Student: The target is a C_GCAxxG_C_C family protein from Clostridia: MTSDNIKELFIKGIDCSQVVAGAFSDELKLEPALLRKMGACFGGGMGRGETCGSYIAALMIIGLKYGHFSENDEKQKEVMKQKKDKFSKKFIEKYSSTMCRQLLGYDLSKPNEFNTALESGRLLSFCPQLTKDTIDILREVL

The starting design is an 84-residue minibinder: GKEDIERYRKYKIKRVLKRLDKDEFEELLEKLRDKGVSQEVVDKVEIVRDNVGDEEKFEENFEKLLRAIKSLKEEKDVFVQVYQ

Modelled complex:
């Protein structure tokens, strides 16, 4: 999946978090539509310029593959935590933040800032590449 | 590029006009008037919304709306007001 393909998905209304989540349907043996629905609420930093939707979706995928679900399962919890910490370290080394408005430089919850991010070309150049890099980093960790 | 920006704006405007309830739509019209959007564009927004139940007429009038917005150079003003 290329940055340009991801940009096309954005224009068609698929958010960054949905792209990341849907990219792992084969590995998880889950329906792509299910994974896209799970990612649906996190675009634009949860609609508030907060935590990057791509970052959140990567954590959801780690949880689906390595997450503990039984009471007192400290061994599985440690496995999940190690995968999460490795992913987070790689992401932060590359981007220095997990916050949508800090990564992009604009708060997309504010209509004038959204328009500026779009008109400047920043939104449709940076966020597709960030989304692609998130997928690539996640594949290195899984 | 500029073409991708235009495509994204088109998508957002169309989605909003299809999904607003009656009260939200009246608020949108008021905001457009308050920002000085031309009466021609405001009238076309109403026509597009009035035809939301007829896909063919909706699309036809939506294209007329987009042309009027572009001709009057109101793309930014309309986009900012419809963005939620």
């Amino acid at each position: 999946m290329t940055s340009d393909n991801i940009k096309e998905l954005f224009i068609k209304g698929i958010d960054c978090s949905q792209v990341v989540a849907g990219a792992f349907s084969d590995e998880l043996k889950l329906e792509p539509a299910l994974l896209r629905k799970m990612g649906a609420c996190f675009g634009g930093g949860m609609g508030r310029g907060e935590t990057c939707g791509s970052y959140i979706a990567a954590l959801m995928i780690i949880g689906l593959k390595y997450g503990h679900f039984s009471e007192n399962d400290e061994k599985q919890k440690e496995v999940m935590k190690q995968k999460k910490d490795k992913f987070s370290k790689k992401f932060i080394e590359k981007y220095s933040s997990t916050m949508c408005r800090q990564l992009l430089g604009y708060d997309l919850s504010k209509p004038n800032e959204f328009n500026t991010a779009l008109e400047s070309g920043r939104l449709l150049s940076f966020c597709p590449q960030l989304t692609k890099d998130t997928i690539d980093i996640l594949r290195e960790v899984l | 590029g500029k073409e991708d920006i235009e495509r994204y704006r088109k998508y957002k405007i169309k989605r909003v006009l299809k999904r607003l309830d009656k009260d939200e739509f009246e608020e949108l019209l008021e905001k457009l008037r308050d920002k000085g959007v031309s009466q021609e564009v405001v009238d076309k927004v109403e026509i597009v919304r009035d035809n939301v139940g007829d896909e063919e007429k909706f699309e036809e009038n939506f294209e007329k709306l987009l042309r009027a917005i572009k001709s009057l150079k109101e793309e930014k003003d309309v986009f900012v007001q419809v963005y939620q």

Where do they meet?

Tutor: At a mostly helical site spanning target K7 to G13 and target P111 to L124. Binder helix 1 reaches both stretches, and helix 5 meets the second. The structures and changes in binding are all predicted, not measured. Each design builds on the best so far, called the parent.

Student: In binder helix 1, R7 forms a salt bridge with target E8 and touches target I11, while Y8 rests against target F10, I11, F114 and L118. Is it correct that R7D+Y8W outperforms the parent?

Tutor: Incorrect; it is predicted to bind far worse, with no reliable placement on the target. Aspartate may repel target E8, and tryptophan may crowd the tyrosine's space, but their effects cannot be separated.

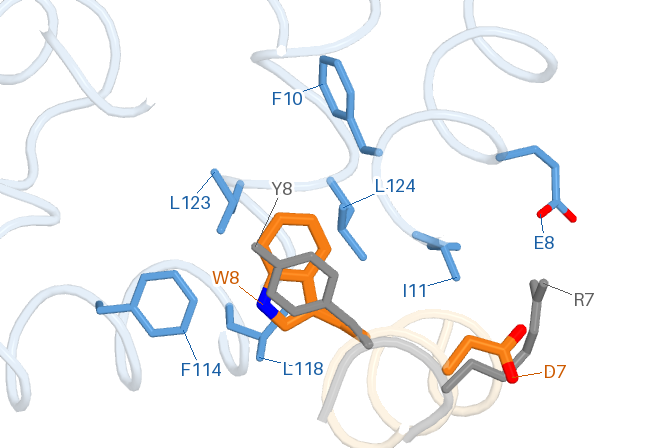
R7D+Y8W near target E8, F10, I11, F114 and L118, with old side chains gray, new ones orange and target residues blue. In every panel, a dashed line is a polar contact in that particular model; the description keeps to bonds found in a majority of the models.

Student: Does K10M+K12Q+L28F+K44L push affinity up or down? Of these binder residues, only K12 in helix 1 has a steady contact, with target F114.

Tutor: Down, in the prediction, and the bound arrangement is uncertain. Glutamine may cover target F114 less well, or the other changes may disturb the binder's fold.

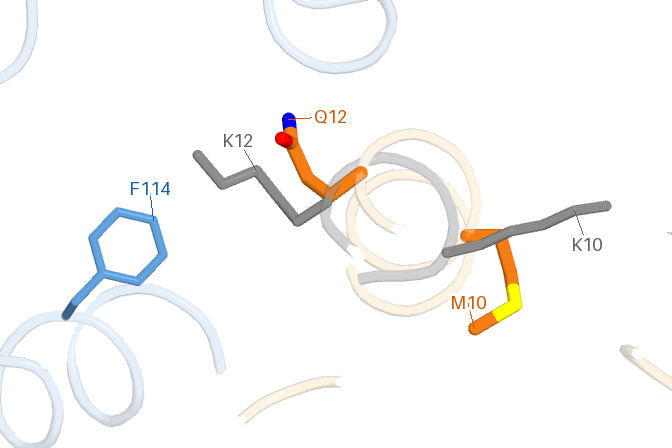
K12Q and K10M with target F114.

Student: Binder R9 hydrogen-bonds to target N115 and pairs with target E119, Y83 in helix 5 covers target P111 and F114, and F25 and Q39 lack steady contacts. Is R9F+F25L+Q39E+Y83K stronger or weaker?

Tutor: Neither; predicted binding is about equal, so the parent stays. Binder F9 meets target L118, and K83 retains target F114. Among other shifts, binder K76 gains a salt bridge to target E119 and R15 a hydrogen bond to the backbone of target I11, while Y8 loses target F10. Gains may offset losses.

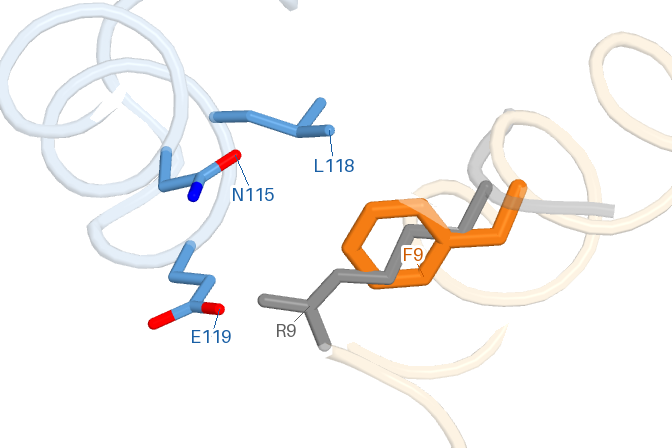
R9F beside target N115, L118 and E119.

Student: How would you describe the impact of R7F+F79N+V80Y+Y83L? Binder R7 pairs with target E8, and the three helix 5 residues together cover target P111, F114, N115 and L118.

Tutor: Strongly negative, the prediction suggests, and no convincing complex emerges. Removing a salt bridge while reshaping helix 5 probably disrupts both sides of the interface.

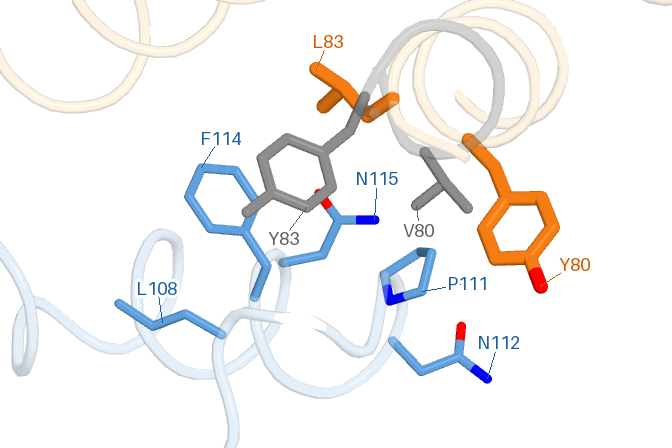
Y83L and V80Y near target P111, N112, F114 and N115.

Student: Binder D4 pairs with target K7, I5 touches target L118 and E119, Y11 meets target K12 and G13, and binder K12 meets target F114. True or false: D4Q+I5M+Y11I+K12F changes binding very little.

Tutor: True, as computed, and the parent is kept. Binder Q4 hydrogen-bonds to target K7 and M5 keeps the isoleucine's partners, which may preserve the fit. Binder I11 only grazes target I11, and F12 finds no steady partner.

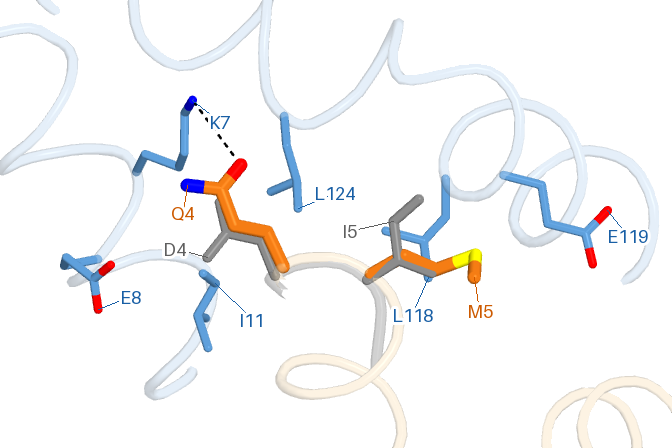
D4Q and I5M with target K7, I11, L118 and E119.

Student: Besides its salt bridge, binder D4 lies against target K7 and I11, close to the negative target E8. Is it correct that D4W outperforms the parent?

Tutor: Incorrect; modelled binding is far poorer, without a dependable pose. Tryptophan gives up the charge pairing and is probably too bulky here.

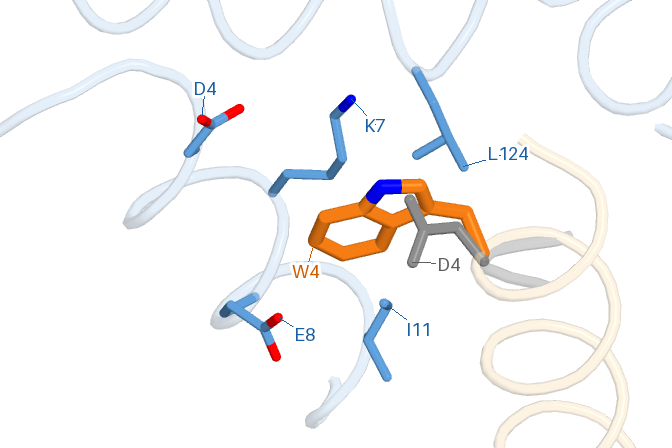
Binder D4W among target K7, E8, I11 and L124.

Student: D4N keeps roughly the shape of that aspartate beside target K7 and E8, without the charge. Does affinity go up or down?

Tutor: Predicted affinity goes down, and the binder's placement is unclear. Attraction to target K7 may outweigh repulsion from target E8. Yet neutral glutamine is tolerated alongside other changes, perhaps because its extra length allows the hydrogen bond.

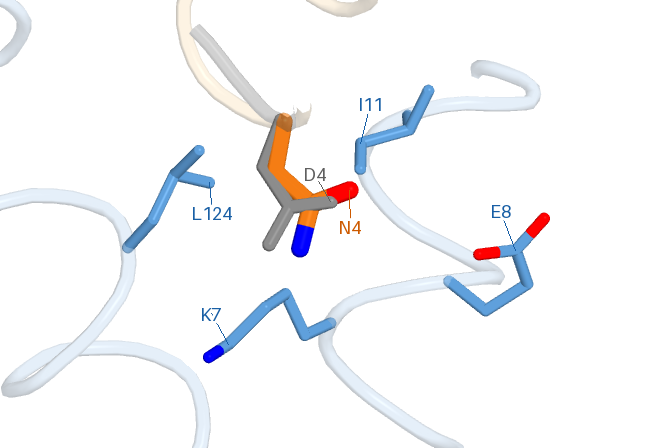
D4N beside target K7, E8 and I11.

Student: Stronger or weaker for D4F+I5R+R7V+Y83F? Binder D4 and R7 pair with target K7 and E8, I5 touches target L118 and E119, and Y83 covers target P111 and F114.

Tutor: Much weaker by prediction, with no trustworthy contacts to read. Losing two salt bridges is a plausible cause, as is putting a charge against the nonpolar target L118.

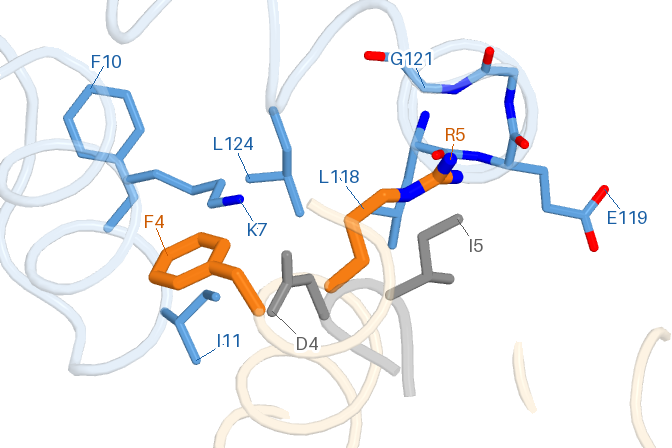
D4F and I5R, laid onto the parent's pose, near target K7, I11, L118 and E119.

Student: What is the impact of I5L+K12W+K76D+Y83M? Binder I5, K12 and Y83 together touch target P111, F114, L118 and E119, while K76 in helix 5 brushes target E119.

Tutor: Most likely very negative; the prediction finds no settled complex. Binder D76 may repel target E119, and the other side chains may fit poorly despite being hydrophobic.

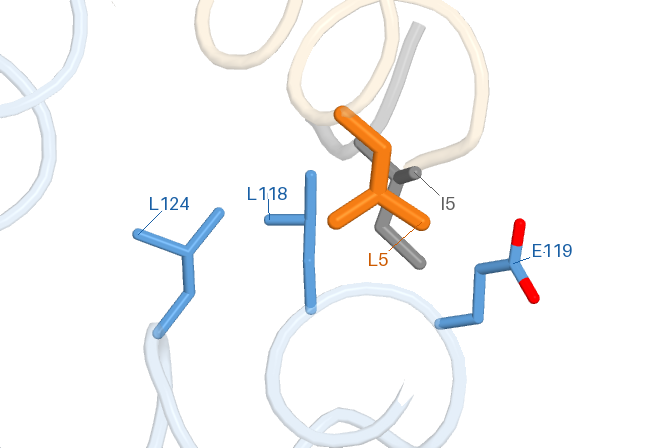
I5L near target L118, E119 and L124.

Student: True or false: D4S+Y11F changes binding very little. Binder D4 contacts target K7 and I11, and Y11 lies along target K12 and G13.

Tutor: False; computed binding deteriorates sharply, leaving the pose in doubt. Serine may be too short to engage target K7, though the lost tyrosine hydroxyl could also matter.

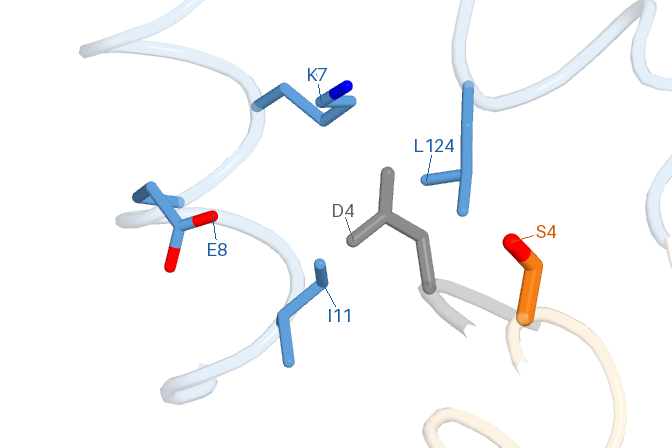
D4S, laid onto the parent's pose, with target K7, E8 and I11.

Student: Binder R9 engages target N115 and E119, and V80 also touches target N115. Is it correct that R9P+V80A beats the parent?

Tutor: Incorrect; it is expected to bind far worse and cannot be placed with confidence. Proline lacks the backbone hydrogen a helix needs and probably distorts helix 1, while alanine offers less packing surface.

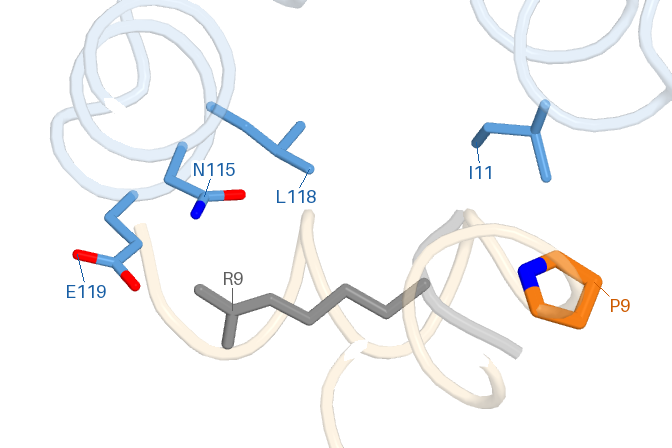
R9P near target N115, L118 and E119.

Student: Binder F79, in helix 5, leans on target N115 and L118. Does F79W move affinity up or down?

Tutor: Up, as predicted, and this becomes the parent. W79 itself only skims target N115, but binder V80 gains target P111 and N112, and Y83 gains target N115. The larger ring may reseat helix 5 so that its neighbours fit more closely.

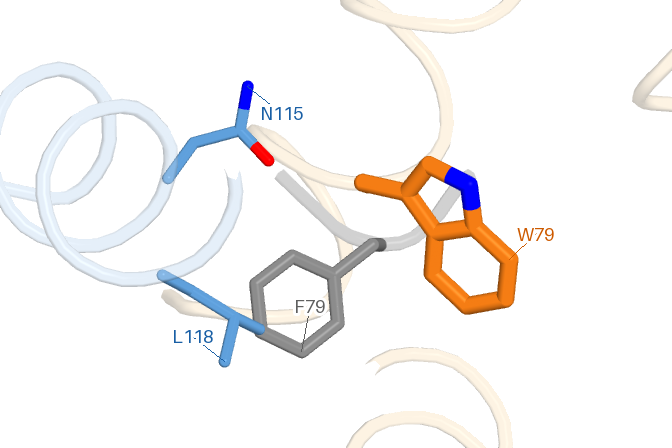
F79W beside target N115 and L118.

Student: Binder Y8 nestles among target F10, I11, F114 and L118. Is Y8P stronger or weaker?

Tutor: Far weaker in the prediction, with no clear docking position. Proline removes the ring from this hydrophobic patch and probably bends the helix too.

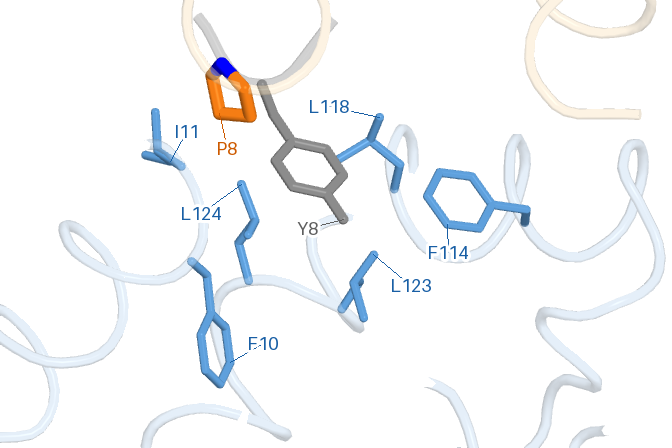
Y8P, laid onto the parent's pose, among target F10, I11, F114 and L118.

Student: How would you describe K14E+V45I? Neither binder K14 in helix 1 nor V45 in helix 3 steadily touches the target.

Tutor: Positive for predicted binding, so both changes carry forward. Neither new residue makes steady contact, and binder Y11 trades target G13 for target I11. The contacts hardly explain the gain; a steadier binder fold is one possibility.

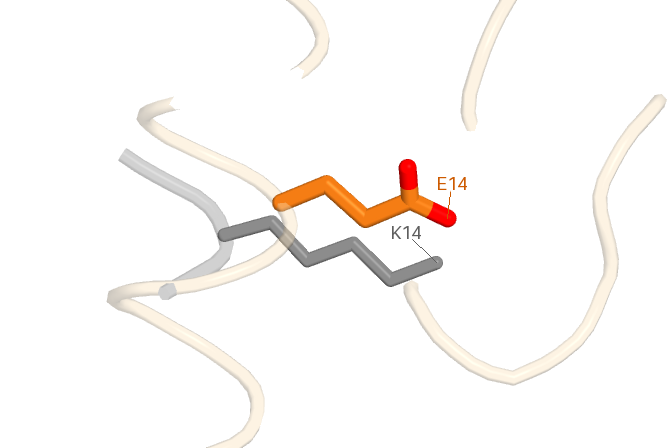
K14E, with no target residue close enough to draw.

Student: True or false: K12F+K22E+K44L+N51D changes binding very little. These binder positions lie in helices 1 to 3, and none holds a steady target contact in the current parent.

Tutor: False; modelled binding improves, giving a new parent. Binder F12 settles against target F114, R9 adds target L118, and Y83 picks up target P111. Aromatic packing may help, but no single change earns the credit. K12F also appears in an earlier neutral design, and K44L in a poorer one.

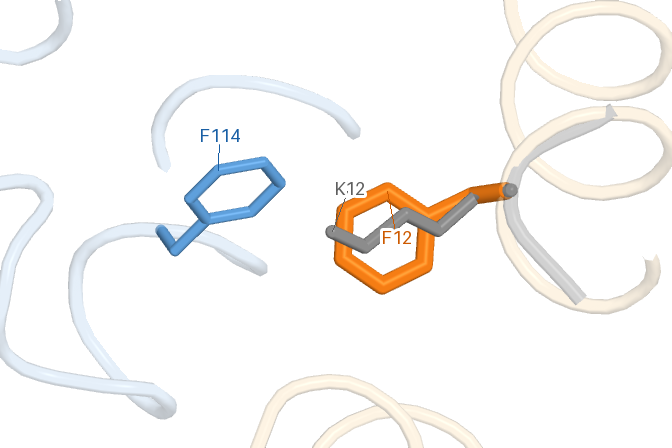
K12F beside target F114.

Student: Binder R15, in helix 1, lightly brushes target I11, K12 and G13. Is it correct that R15Y outperforms the parent?

Tutor: Incorrect; predicted binding falls steeply. Binder Y15 has no steady partner, Y11 regains target G13, and E75 no longer sits near the like charge of target E119. These shifts do not explain so large a loss.

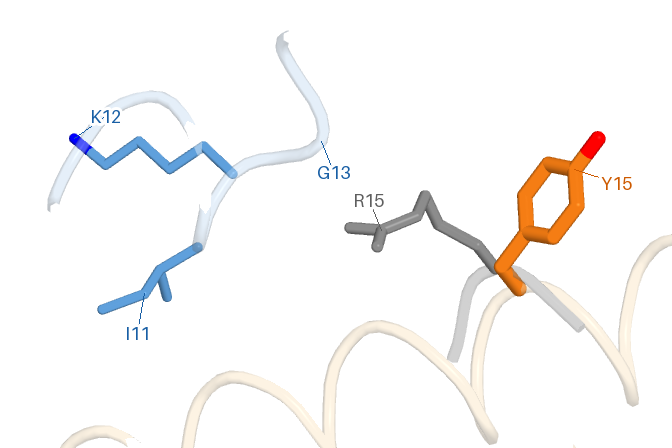
R15Y near target I11, K12 and G13.

Student: Binder E60, in helix 4, makes no lasting target contact. Does E60K push affinity up or down?

Tutor: Neither direction, the prediction suggests, so the parent stays. The lysine makes no steady contact either, which probably explains why reversing the charge matters little.

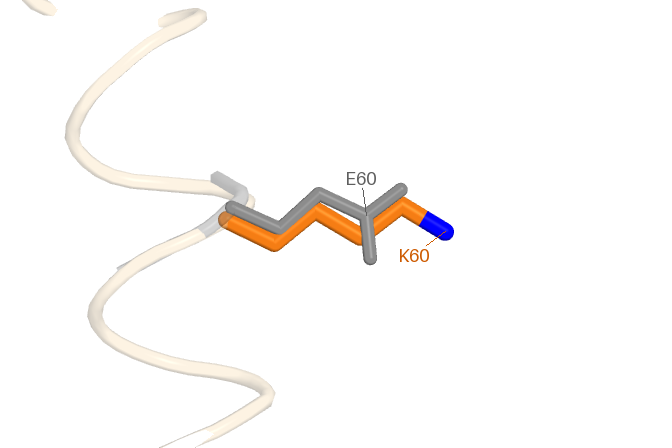
E60K, with no target residue near enough to show.

Student: Which design is best overall?

Tutor: The one carrying K12F+K14E+K22E+K44L+V45I+N51D+F79W, which has a confidently modelled interface and is predicted to bind far better than the start: GKEDIERYRKYFIERVLKRLDEDEFEELLEKLRDKGVSQEVVDLIEIVRDDVGDEEKFEENFEKLLRAIKSLKEEKDVWVQVYQ

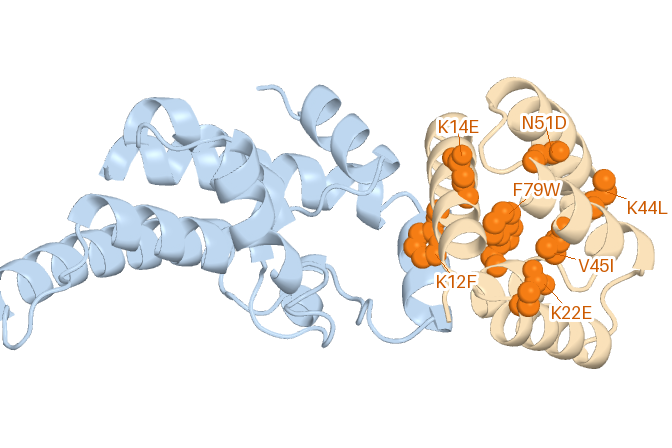
The whole final complex, with the target pale blue, the binder pale orange and side chains that differ from the start as orange spheres.

Student: What does this target want from a binder?

Tutor: The predictions favor a hydrophobic centre bordered by complementary charges. On binder helix 1, aromatic Y8 covers target F10, I11, F114, L118 and L124, flanked by nonpolar I5 and the rings of Y11 and F12. Acidic D4 pairs with target K7, and basic R7 and R9 pair with target E8 and E119, although Q4 and F9 are each tolerated alongside other changes.

On binder helix 5, they favor tryptophan at 79, with compact V80 and aromatic Y83 together covering target P111, N112, F114 and N115. They argue against proline within helix 1, tryptophan or asparagine at binder position 4, tyrosine in place of R15, and combinations that give up the R7 salt bridge.